Interviewer: The target is a MarR family transcriptional regulator from Alphaproteobacteria, and the binder is a 79-residue minibinder.

The target sequence is MDHIIHQFFEVSSQLRHALRRGVKEPGAPLSIIEMRGLEFLAREENPRQKELAAYWGITNASASAFVSKMEGLGFIKRRPDPNDKRAAILEVTPVGRTAIARTGKLASQVCRPLFEKLSEQELEQLGHILKKIHPGQQ

The starting binder is SKLLSNEEFEKVVDDLYELYDLYDNGYVQLDEAVKHLIDVRKLSPDQIKQLYDYFKDDNTPEGKEIKSVLEEALKEVSQ

A model of the two together, with the target as the first chain:
Amino acid sequence: MDHIIHQFFEVSSQLRHALRRGVKEPGAPLSIIEMRGLEFLAREENPRQKELAAYWGITNASASAFVSKMEGLGFIKRRPDPNDKRAAILEVTPVGRTAIARTGKLASQVCRPLFEKLSEQELEQLGHILKKIHPGQQ
Amino acid sequence: SKLLSNEEFEKVVDDLYELYDLYDNGYVQLDEAVKHLIDVRKLSPDQIKQLYDYFKDDNTPEGKEIKSVLEEALKEVSQ
């Protein structure tokens, strides 16, 4: 058990490192963490900045820096909350959704060499195993 | 005195890597962000040590920086 967990940790760390370098370097419109932030905002119902801060476990001031940058790039916009005119709802724009998609495609390309050593059957088995470990939120 | 459960542990490890990514992108200071996470999650010294020991085996630049910040946090809670 422990040796398998250690091997999984080693592979996960290598994958995480490759993503940071590969997506950051090829001129992607977003870093991976920025893409995850926009994805959170896209899937949440009427999200505010405080929901993003809670999602990342950071201060509201730190979340404000991300929101300001994404707004400045045109990837999000603010709209009035119809139930509380003092609050702003953060909405991912069509340009922001395109940035998410492009970044995701680059991430897949960066990760592909790690998986090219696996046969078609091994990839199918791996997909099944990963779903057992992390069923996801499909 | 209790350690993090496997589920809790994996979540906090993922959160620490996410904090590193936010730091690397200029959104947070890593030491302040980790301290905030420790405070919000109410992590005990034993739990911080558990996380520190995990990152000792991570030889990536991000793992080494996270380890260093956790080490400083352990020193602060031991005072």

What is the site like?

Designer: It is mostly helical. The target offers nonpolar side chains such as F9, I33, W56, I58 and F66, the basic residues R16, R20, K24 and R36, and a loop running from G57 to T59. Every structure and binding effect described here is predicted by computation, not measured.

Interviewer: The first candidate is E62L, in the binder's fourth helix. What happens?

Designer: Predicted binding is reduced. E62 hydrogen-bonds to target H17 and forms a salt bridge with target R20. Leucine still rests against R20 but can make neither polar interaction, which probably contributes to the loss. Contacts also shift elsewhere, with binder H36 leaving target I58 and T59.

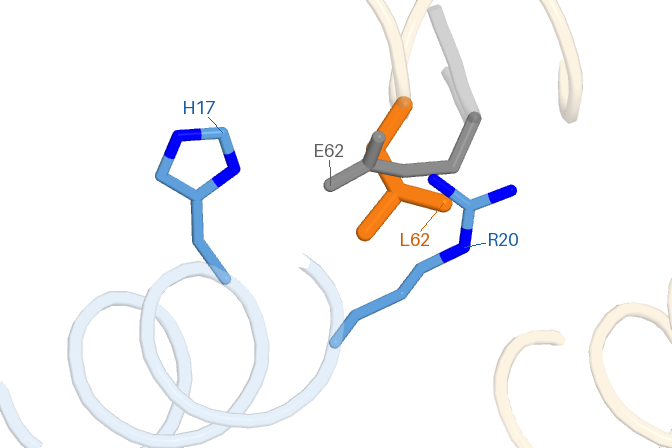
E62L near target H17 and R20, with the old binder laid onto the new pose, the old side chain gray, the new one orange and target residues blue. Only one of the repeated predictions is pictured each time, with dashes for its possible hydrogen bonds; the discussion ignores those that don't recur across predictions.

Interviewer: What about R41L, in the second helix?

Designer: Predicted binding is essentially unchanged. Neither arginine nor leucine keeps a lasting contact with the target in this design, so removing the charge seems to matter little. R41 stays.

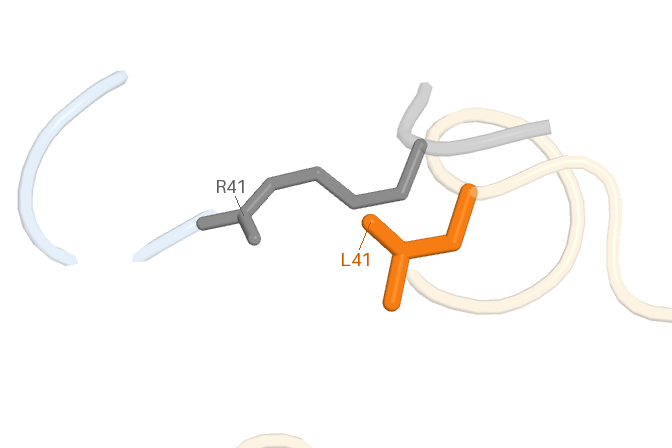
R41L, with no target residue close enough to be drawn.

Interviewer: And H36S, in the same helix?

Designer: It leaves predicted binding about the same. The short serine gives up histidine's contacts with target I58 and T59. Meanwhile binder V28 meets I58, and binder Y27 gains a backbone hydrogen bond to target S62, which may compensate. The change is not kept.

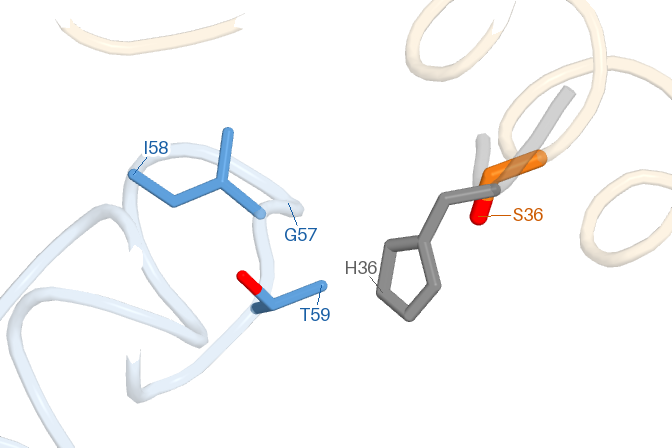
H36S beside target G57, I58 and T59.

Interviewer: How does Y17N+Y27N fare?

Designer: Predicted binding is greatly reduced. Y17, in the binder's first helix, lies against target R16. Y27, in the following loop, hydrogen-bonds to target E34 and nestles against A65, F66 and K69. Asparagine has no ring to cover such surfaces, a plausible cause. However, this candidate cannot be placed reliably on the target, and the two changes cannot be judged separately.

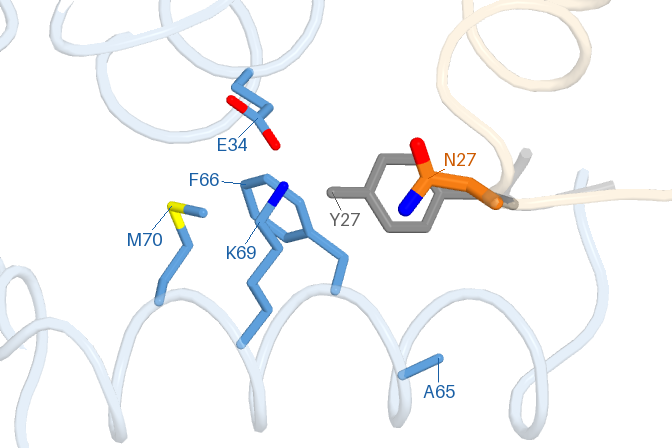
Y27N with target E34, A65, F66, K69 and M70.

Interviewer: What does D21E do in the first helix?

Designer: There is no real change in predicted binding. Glutamate is one carbon longer but carries the same charge, and it preserves both the salt bridge to target R20 and the contact with target I33. The starting binder remains the best design so far.

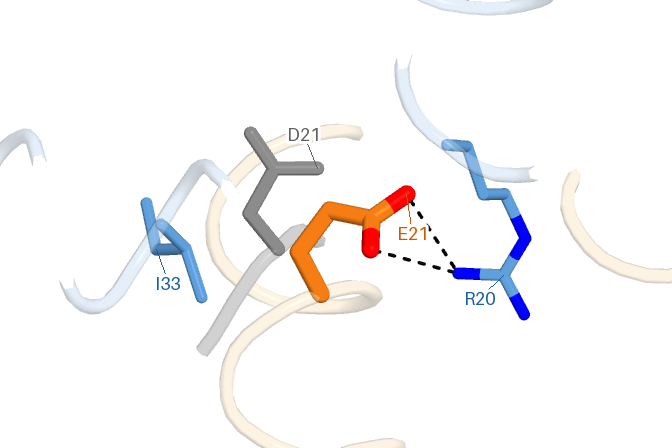
D21E next to target R20 and I33.

Interviewer: What about L37F+Y54F, in the second and third helices?

Designer: Predicted binding is improved, and this becomes the best design so far. L37 has no persistent target contact, whereas the larger F37 grazes target W56 and G57. Position 54 loses its hydroxyl but keeps its ring against target F9, a suitable nonpolar partner. Binder T60 also meets target H17. Either change, or both, could be responsible.

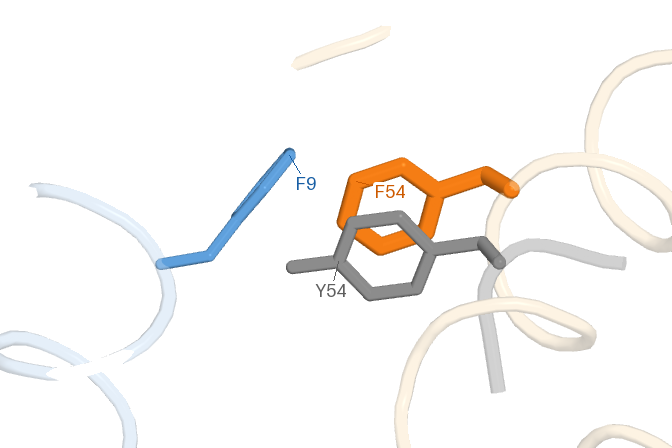
Y54F beside target F9.

Interviewer: On that background, what does E18A do in the first helix?

Designer: It improves predicted binding and is carried forward. E18 lies against target I33 and forms a salt bridge with target R36, while alanine only skims them. Elsewhere, binder V40 now meets target G57 and binder R41 hydrogen-bonds to the backbone of target Y55, although binder T60 leaves H17. A small side chain may let the second helix settle against the target, outweighing the lost salt bridge.

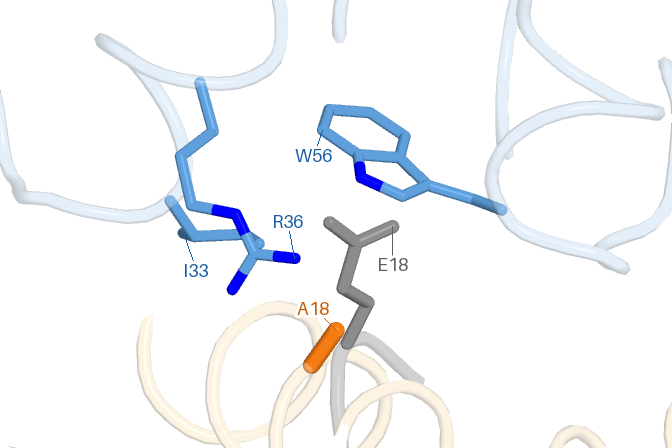
E18A with target I33, R36 and W56.

Interviewer: How does A18T+Q29K compare?

Designer: This pair reduces predicted binding. Threonine reaches target W56, but binder D14 loses a salt bridge with target R36, and binder F37 and V40 come away from target G57. Loop position 29 has no regular target contact with either side chain. The branched threonine may disturb the fit, though its effect is not isolated.

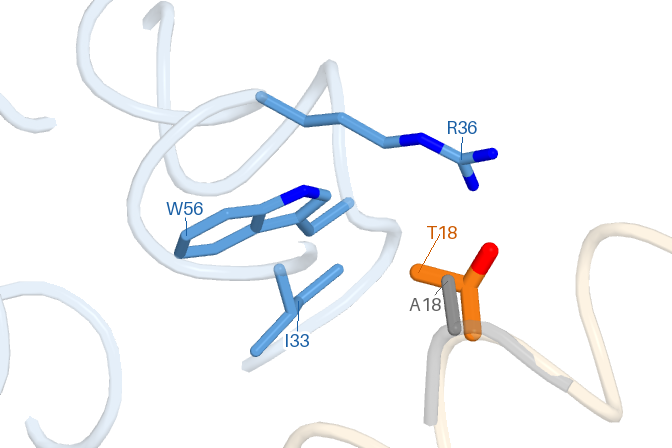
A18T with target I33, R36 and W56.

Interviewer: And H36S+K56E?

Designer: Predicted binding is sharply reduced. Serine again gives up target I58 and T59. This time binder V40 also leaves target G57, and binder R41 loses its hydrogen bonds to the backbone of target A54 and Y55. Binder position 56, in the third helix, makes no stable contact before or after. The losses point toward the second helix, but an effect of the charge reversal cannot be excluded.

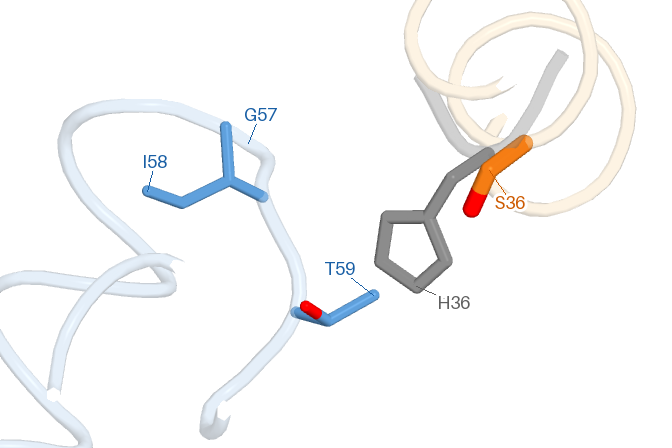
H36S near target G57, I58 and T59.

Interviewer: What happens with L22A, in the first helix?

Designer: The result is a large reduction in predicted binding. L22 sits among target I33, W56 and I58, a hydrophobic cluster well matched to leucine. Alanine's methyl group probably cannot fill that space. No dependable bound arrangement emerges for this candidate, so its new contacts are unknown.

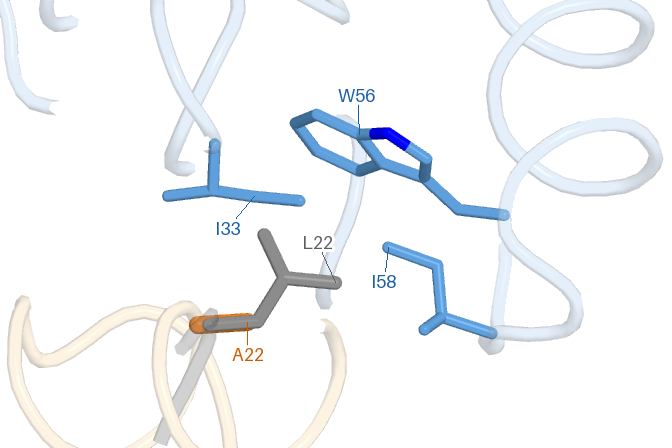
L22A among target I33, W56 and I58.

Interviewer: What about H36S alone, now on the best design so far?

Designer: Here it strongly reduces predicted binding. Besides the lost histidine contacts with target I58 and T59, binder F37 and V40 leave target G57, and binder R41 loses its bond to target A54. Binder Y27 gains the backbone hydrogen bond to target S62, apparently not enough to compensate. The starting binder tolerates this same change, so H36 seems to matter more once its neighbours in the second helix engage the target.

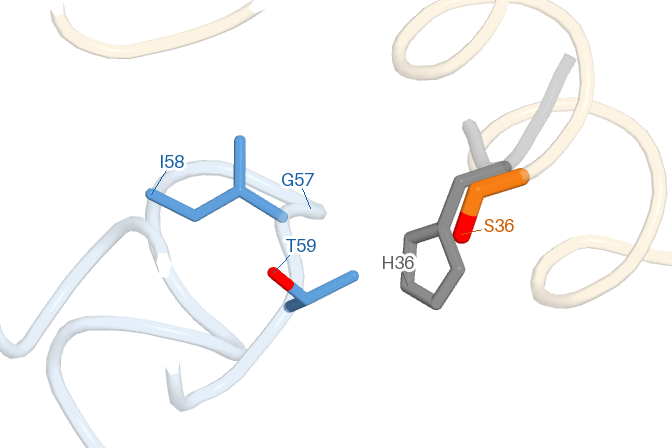
H36S alongside target G57, I58 and T59.

Interviewer: How does A18T+K35E turn out?

Designer: Predicted binding is reduced. Position 35, in the binder's second helix, holds no target contact with either charge. Threonine again meets target W56, while binder D14 parts from target R36 and binder F37 and V40 from target G57. The same pattern with a different accompanying change strengthens the suspicion that threonine fits poorly.

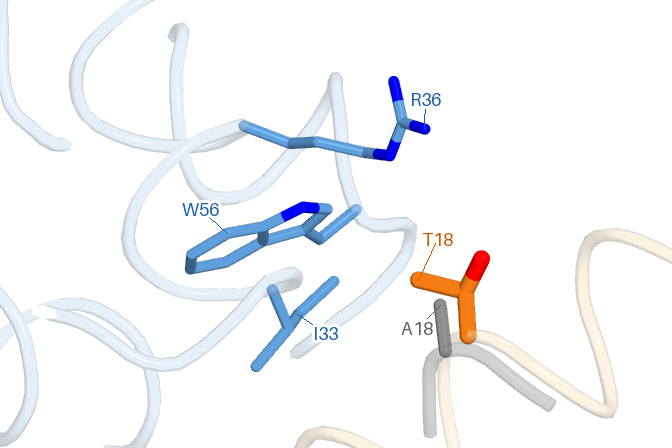
A18T beside target I33, R36 and W56.

Interviewer: And the adjacent changes A18E+L19M?

Designer: Together they reduce predicted binding substantially. Glutamate recovers its contact with target I33 and its salt bridge to target R36, but binder D14 loses its own bridge to that arginine. Binder F37 and V40 also leave target G57. At position 19, leucine lightly touches target W56 and I58, and methionine brushes W56 and G57. This fits a preference for alanine at 18, although methionine may add to the cost.

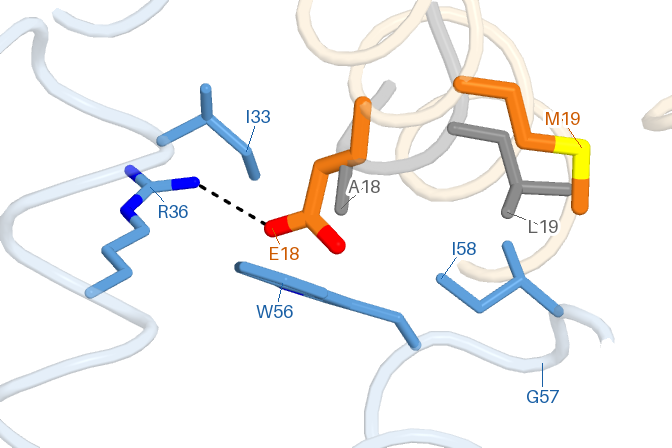
A18E+L19M with target I33, R36, W56, G57 and I58.

Interviewer: What does T60S do, in the loop before the fourth helix?

Designer: Predicted binding holds about level. In the best design so far, threonine only grazes target S13. Serine, one methyl group smaller, has no lasting contact, so little appears to be at stake. T60 is retained.

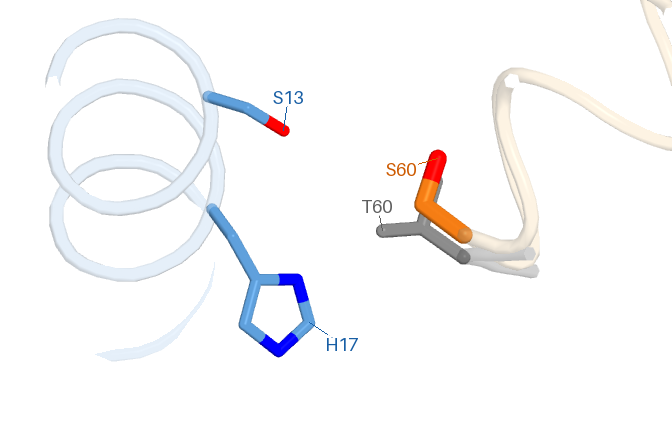
T60S near target S13 and H17.

Interviewer: What about F9L+L19A, both in the first helix?

Designer: Predicted binding is heavily reduced. The binder's F9 rests against the target's own F9, an aromatic pairing that leucine does not replace. Alanine at 19 loses the light touch on target W56 and I58. Binder V28 picks up I58, but the second helix loses contacts with target G57 and A54. Both changes remove nonpolar bulk, and their shares of the loss are unresolved.

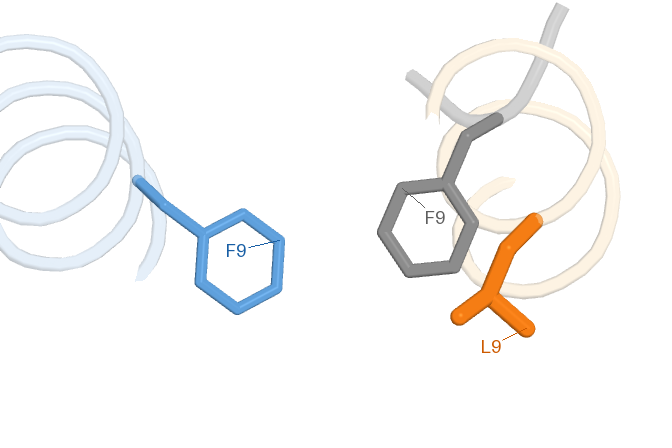
Binder change F9L beside target F9.

Interviewer: How does Y27L+P61E fare?

Designer: It brings a steep reduction in predicted binding. Leucine keeps the nonpolar contacts with target A65 and F66, but loses target K69 and E34, including the hydrogen bond. Binder R41 also lets go of the target backbone at A54 and Y55. Position 61, in the fourth helix, has no stable target contact here with either residue. Losing tyrosine is the more visible explanation, though replacing proline could alter the binder's local shape.

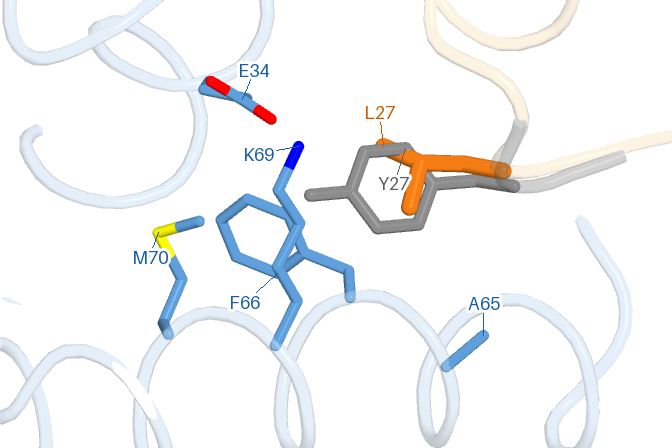
Y27L with target E34, A65, F66, K69 and M70.

Interviewer: And N25E+F37Y?

Designer: Predicted binding is roughly unchanged, and neither change is kept. N25, in the first helix, hydrogen-bonds to target S31 and touches target I33. Glutamate merely leans on S31 and brings its negative charge near target E34. Tyrosine at 37 meets target G57 as phenylalanine does, while binder E62 loses its packing against target R20. These contacts look less favorable, so they do not readily explain the neutral result.

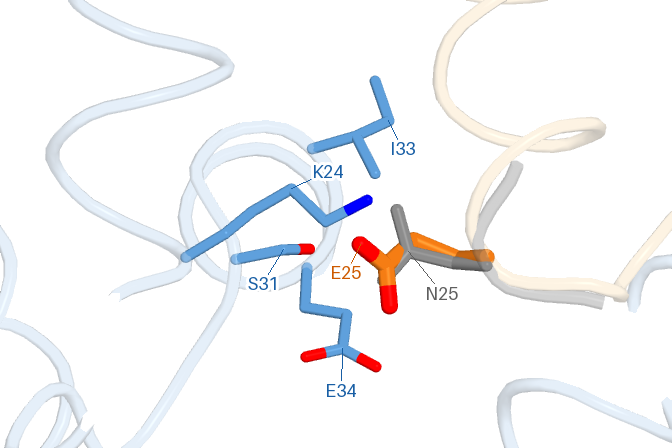
N25E near target K24, S31, I33 and E34.

Interviewer: What happens with A18T+H36S?

Designer: Predicted binding is greatly reduced. Threonine meets target W56, serine gives up target I58 and T59, and the second helix loses contacts with target G57 and A54. Binder T60 and E62 gain contacts with target H17, apparently too little to offset this. The result is consistent with the large loss from H36S alone on this background.

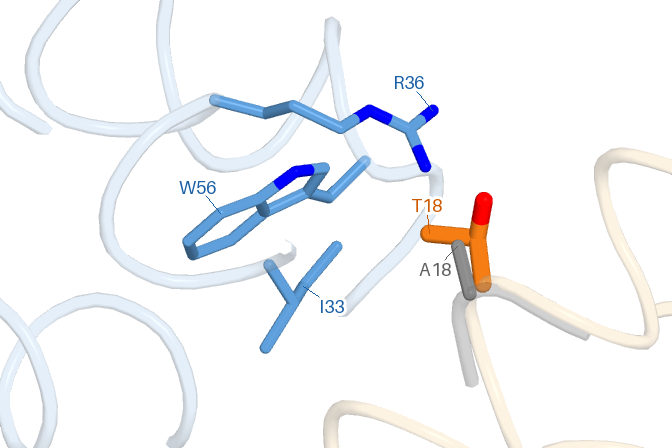
A18T near target I33, R36 and W56.

Interviewer: Which design is best overall?

Designer: The one carrying E18A+L37F+Y54F. Its predicted binding is greatly improved over the start, and its interface is modelled with confidence.

Its sequence is SKLLSNEEFEKVVDDLYALYDLYDNGYVQLDEAVKHFIDVRKLSPDQIKQLYDFFKDDNTPEGKEIKSVLEEALKEVSQ

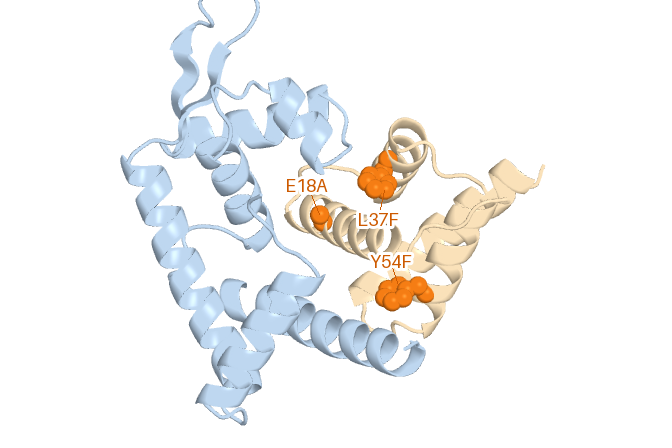
The whole final complex, with the target pale blue, the binder pale orange and the side chains changed by E18A+L37F+Y54F as orange spheres.

Interviewer: So what does this target want from a binder?

Designer: The predictions favor a sizeable hydrophobic side chain at binder position 22, against target I33, W56 and I58. They also favor aromatic rings at binder 9 and 54 against target F9, and tyrosines at 17 against target R16 and at 27 against target E34 and F66, though that evidence comes from paired changes.

Acidic binder residues complement the target's basic ones in the model: D14 pairs with R36, D21 and E62 with R20, and D24 with K24. Either acid serves at 21. Alanine is favored at 18, apparently helping binder H36, F37 and V40 lie along the target loop while R41 bonds to the nearby backbone.

The predictions argue against shrinking L22 to alanine, replacing E62 with leucine, or trading H36 for serine once the second helix is engaged. They also disfavor designs with threonine or glutamate at 18, even though each makes closer target contacts there than alanine does.